Target, a DUF2442 domain-containing protein from Mucilaginibacter: MESETPSFRFALEYAGESVNCEVVMKSACYDILFDDRWMASIEHTDDFTWIQASGVILPESIIDEIGLRVESEYK

Starting antibody Fv, heavy and light chains: VH: QVQLVQSGSELKKPGASVKVSCKASGYTFTDYAINWVRQAPGQGLEWMGWINTRYGKQTYAQGFTGRFVFSLDTSVSTAYLQISSLKAEDTAVYYCARIDLYLDSSGQFAIVMDVWGQGTTVTVSS VL: DIQMTQSPSTLSASVGDRVTITCRASQSIKSSLAWYQQKPGKAPKLLIYKASTLQSGVPSRFSGSGSGTEFTLTISSLQPDDFATYYCQQDYGELYTFGQGTKLEIK

The site combines strand residues, including Y14, V19, F34, R37, W38 and M39, with a loop carrying G55, V56 and I57. Numbering is sequential along each chain, not by an antibody scheme. All structures and outcomes here are computed, not measured in a lab. Each mutant is made from and compared with the running best, initially the starting design.

What does heavy Q108R + I111M do? In CDR-H3, Q108 has no stable target contact, while I111 packs against target R37 and V56.

Prediction: The mutant scores below the starting design and is dropped. R108 finds no partner, and M111 adds target M39, while heavy W50 loses target V56. These contacts do not clearly explain the decline.

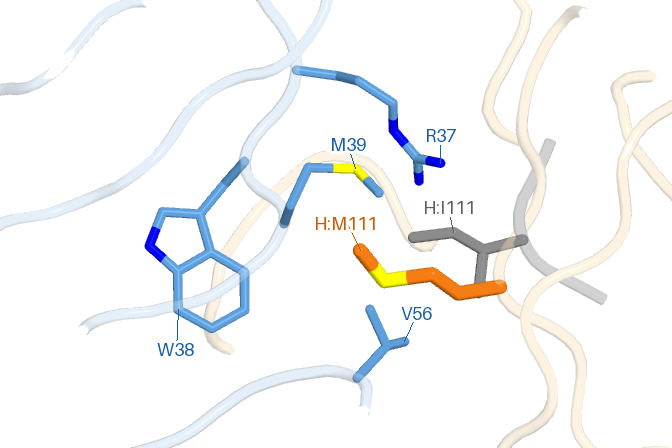
Heavy I111M beside target R37, W38, M39 and V56, with the old side chain gray, the new one orange and target residues blue. Dashes in these pictures mark polar contacts in a single prediction; the text goes by what most predictions agree on, which may be fewer bonds.

How does heavy D31A + N52Y fare? D31 in CDR-H1 grazes target I57, and N52 in CDR-H2 rests against it.

Prediction: The pair is predicted to be severely damaging and is discarded. No reliable binding pose emerges. Tyrosine may be too bulky beside I57, though the lost aspartate could also matter.

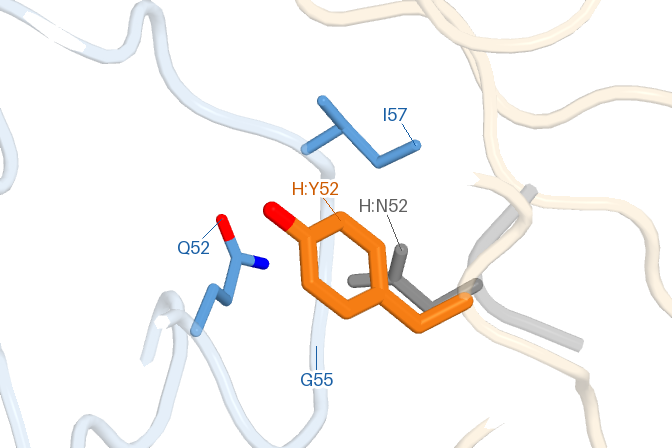
Heavy N52Y with target Q52, G55 and I57.

What follows from heavy I99L + light S32D? I99 in CDR-H3 only brushes target V56, and S32 in CDR-L1 hydrogen-bonds to target R37.

Prediction: The combination is predicted to boost binding and becomes the running best. L99 packs against V56, although heavy W50 loses that contact, and D32 forms a salt bridge with R37. Closer hydrophobic fit and charge pairing are both plausible contributors.

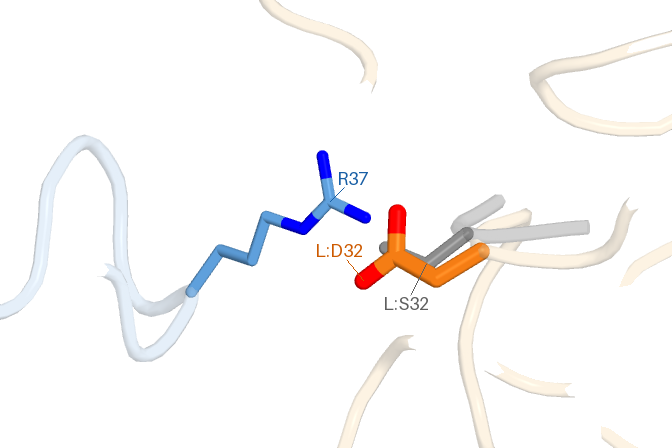
Light S32D with target R37.

Does heavy T30S + light E94D matter? T30 skims target I57. E94 in CDR-L3 packs against and hydrogen-bonds to target W38, near the like-charged target D31.

Prediction: The mutant is predicted to be tolerated, with no gain, so it is not kept. S30 still skims I57. The shorter D94 keeps its W38 packing but loses both the hydrogen bond and the close like charge, changes that may cancel.

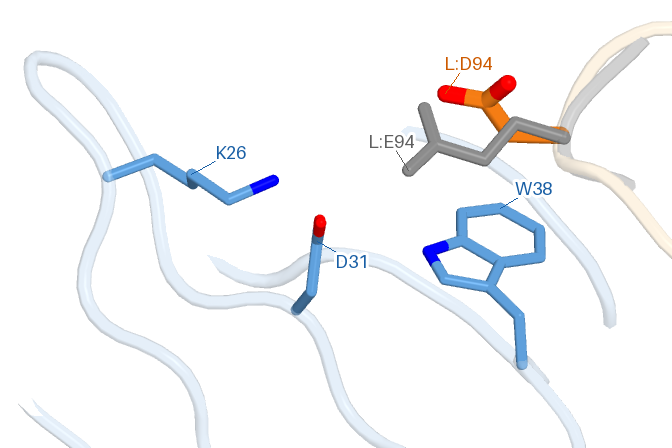
Light E94D with target K26, D31 and W38.

What about heavy T53R + L99I? T53 in CDR-H2 makes marginal contact with target I57, and L99 packs against target V56.

Prediction: This mutant scores far below the running best. I99 hardly reaches V56, R53 gains nothing, and heavy R54 loses its I57 packing and its hydrogen bond to the target L58 backbone. Arginine may unsettle CDR-H2, compounding the poorer fit at position 99.

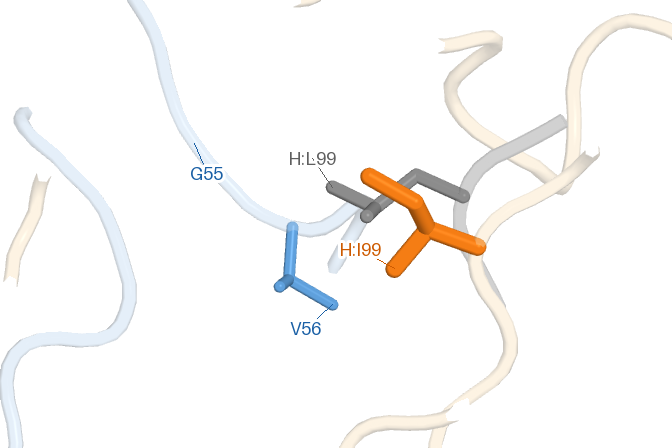
Heavy L99I with target G55 and V56.

How does heavy T53L + L99F compare? The same threonine at the edge of target I57 and leucine against target V56 are replaced.

Prediction: Binding is predicted to diminish sharply, and the running best stands. The complex cannot be placed with confidence. Phenylalanine may overfill the space by V56, or position 53 may need its small threonine.

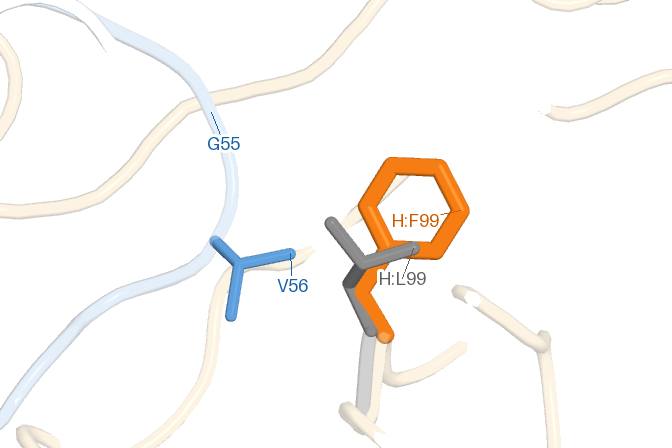
Heavy L99F overlaid on the earlier design's pose, with target G55 and V56.

What is the effect of heavy G107A + I111L? G107 in CDR-H3 grazes target E17, and I111 lies against target R37 and V56.

Prediction: The mutant scores level with the running best and is set aside. Both positions keep their contacts, though heavy R54 loses target E60. Leucine appears to supply much the same hydrophobic surface as isoleucine.

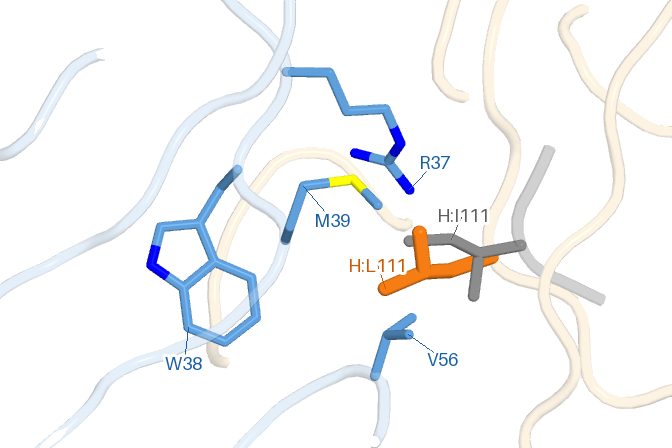
Heavy I111L with target R37, W38, M39 and V56.

And heavy G107A + light E94V? G107 brushes target E17, while E94 packs against and hydrogen-bonds to target W38, close to target D31.

Prediction: The pair is predicted to be damaging and is dropped. A107 also grazes target D35, and V94 keeps only the W38 packing. Since G107A was tolerated earlier, valine is the likelier cause. Aspartate also lost the hydrogen bond, so position 94 may simply prefer a polar side chain.

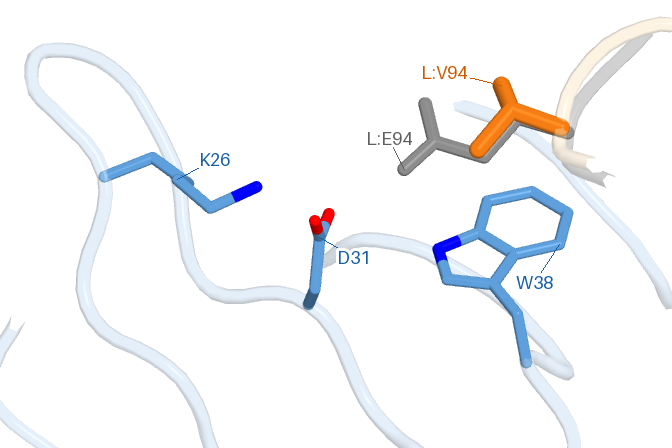
Light E94V with target K26, D31 and W38.

What happens with heavy Q108R + light Y96F? Neither Q108 nor Y96, in CDR-L3, touches the target consistently.

Prediction: The mutant scores above the running best and takes its place. Neither new residue makes a stable target contact, and light D32 packs less against target R37 while keeping its salt bridge. The contacts leave the gain unexplained.

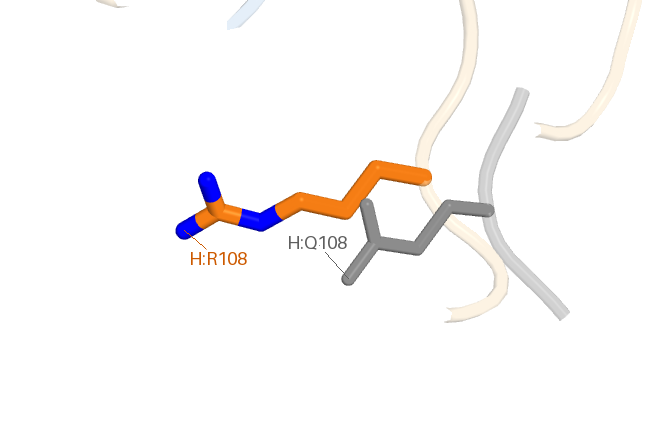
Heavy Q108R, with no target residue near enough to draw.

Where does heavy T30I + F109R lead? T30 skims target I57, while F109 in CDR-H3 nestles against target Y14, V19, F34, R37 and M39.

Prediction: A large loss of binding is predicted, so neither replacement is kept. The pose shifts, I30 has no lasting contact, and R109 lies against target Q52 instead. A charged side chain probably cannot substitute for the ring in that largely hydrophobic patch.

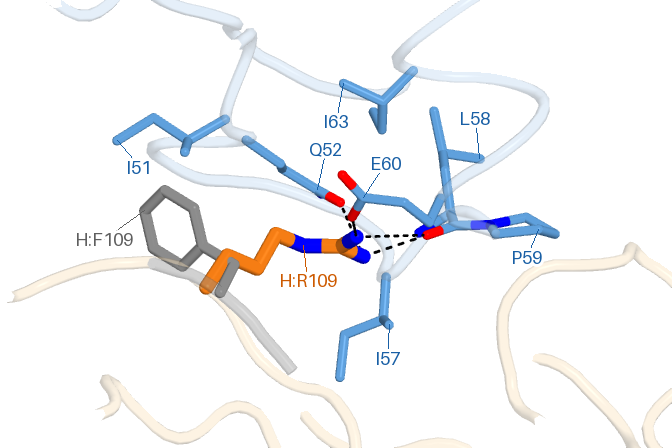
Heavy F109R with the old binder overlaid on the new pose, near target I51, Q52, I57 and E60.

What does heavy A33P + light Y92L bring? A33 in CDR-H1 now only grazes target G55 and I57, and Y92 in CDR-L3 grazes target R37 and W38.

Prediction: The replacements are predicted to be tolerated, leaving the running best unchanged. P33 packs against I57, and the L92 backbone hydrogen-bonds to R37. Extra contacts evidently do not guarantee a gain.

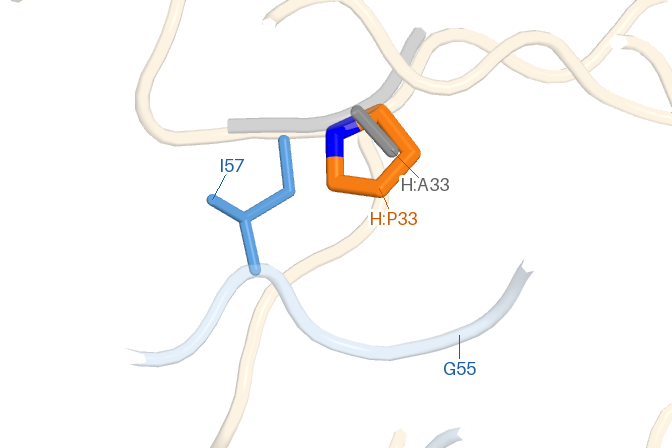
Heavy A33P with target G55 and I57.

How does heavy R54L + I111M perform? R54 in CDR-H2 packs against target I57 and E60 and hydrogen-bonds to the target L58 backbone. I111 touches target R37 and V56.

Prediction: This pair is predicted to be advantageous and is carried forward. L54 keeps only I57, while M111 spans R37, W38, M39 and V56. Heavy W50 and T59 gain hydrogen bonds to target S54, and the heavy F109 backbone gains one to R37. Flexible methionine may fill the space better, but I111M also appeared in a losing mutant, so any benefit may depend on the surrounding replacements.

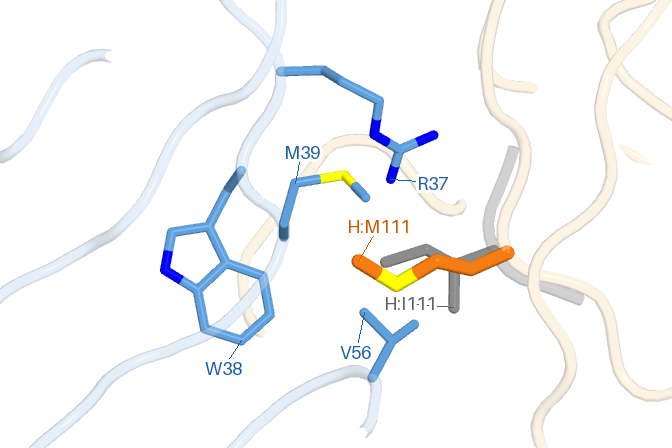
Heavy I111M with target R37, W38, M39 and V56.

Does heavy D31N + G107N make a difference? Heavy D31 brushes target I57, and G107 now has no consistent contact.

Prediction: The mutant scores about the same as the running best and is not adopted. N31 still brushes I57, and N107 just reaches target E17. Both positions seem peripheral, and the charge at 31 looks dispensable.

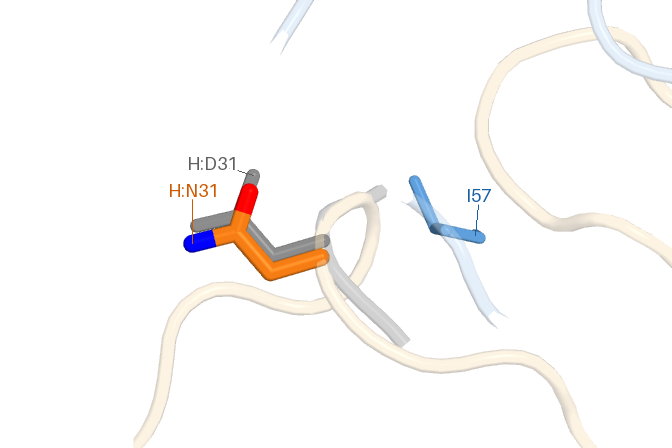
Heavy D31N with target I57.

What comes of heavy F109R + light D91W? F109 packs against target Y14, V19, F34 and M39. Its backbone and that of D91, in CDR-L3, hydrogen-bond to target R37, with which D91 also forms a salt bridge.

Prediction: The pair is predicted to be highly damaging and is rejected. No dependable pose is found. Losing either the aromatic anchor or the charge partner could account for this.

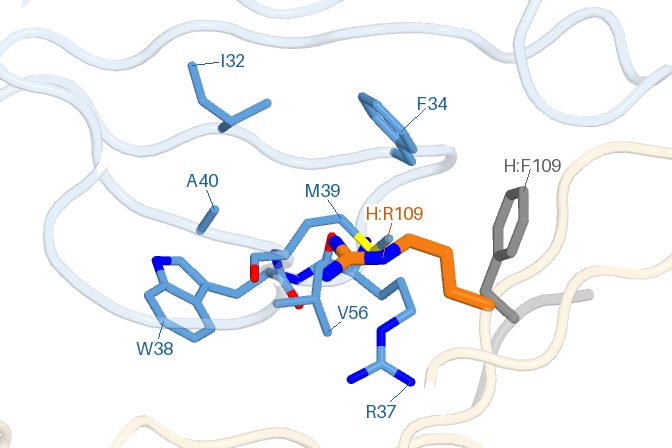
Heavy F109R overlaid on the earlier design's pose, near target F34, R37, M39 and V56.

What results from heavy T53D + light D91F? T53 borders target I57, and D91 holds target R37 through a salt bridge and a backbone hydrogen bond.

Prediction: The mutant scores far below the running best, which is retained. Its pose is uncertain. Phenylalanine cannot balance the charge of R37, a likely cost, but every mutant altering T53 also fares badly, so the blame cannot be assigned.

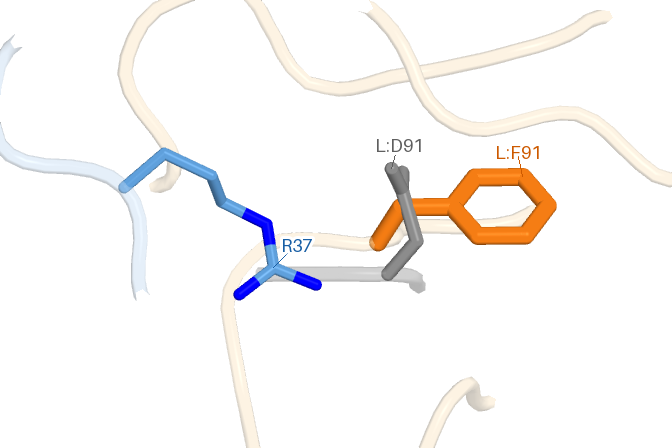
Light D91F with target R37.

The best design overall carries heavy R54L + I99L + Q108R + I111M and light S32D + Y96F. It scores far above the start, with a confidently predicted interface.

Its sequences: VH: QVQLVQSGSELKKPGASVKVSCKASGYTFTDYAINWVRQAPGQGLEWMGWINTLYGKQTYAQGFTGRFVFSLDTSVSTAYLQISSLKAEDTAVYYCARLDLYLDSSGRFAMVMDVWGQGTTVTVSS VL: DIQMTQSPSTLSASVGDRVTITCRASQSIKSDLAWYQQKPGKAPKLLIYKASTLQSGVPSRFSGSGSGTEFTLTISSLQPDDFATYYCQQDYGELFTFGQGTKLEIK

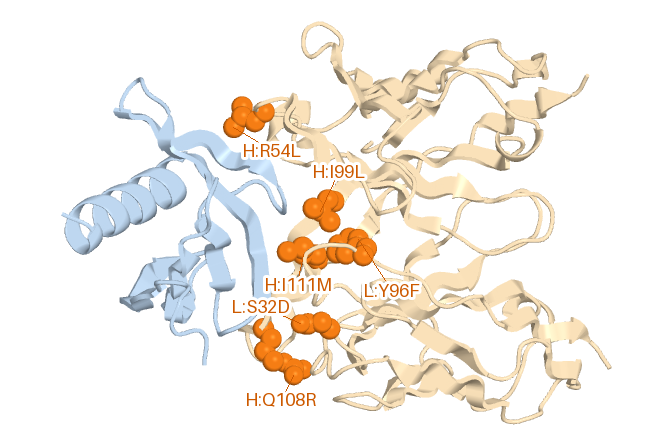
The final complex, with the target pale blue, the binder pale orange and side chains that differ from the start as orange spheres.

For this target, the predictions favor hydrophobic packing beside an acidic grip on R37. Heavy F109 supplies a ring for target Y14, V19, F34 and M39, while heavy L99, L101 and M111 surround target V56. Light D32 and D91 pair with target R37, and an acidic residue at light 94 suits the spot by target W38. In CDR-H2, N52 and L54 meet target I57, W50 and T59 hydrogen-bond to target S54, and K57 pairs with target E43.

The predictions discourage arginine at heavy 109, aromatics at light 91 or heavy 52 and 99, valine at light 94, and replacing heavy T53. Because every mutant carries two replacements, each of these preferences remains an inference.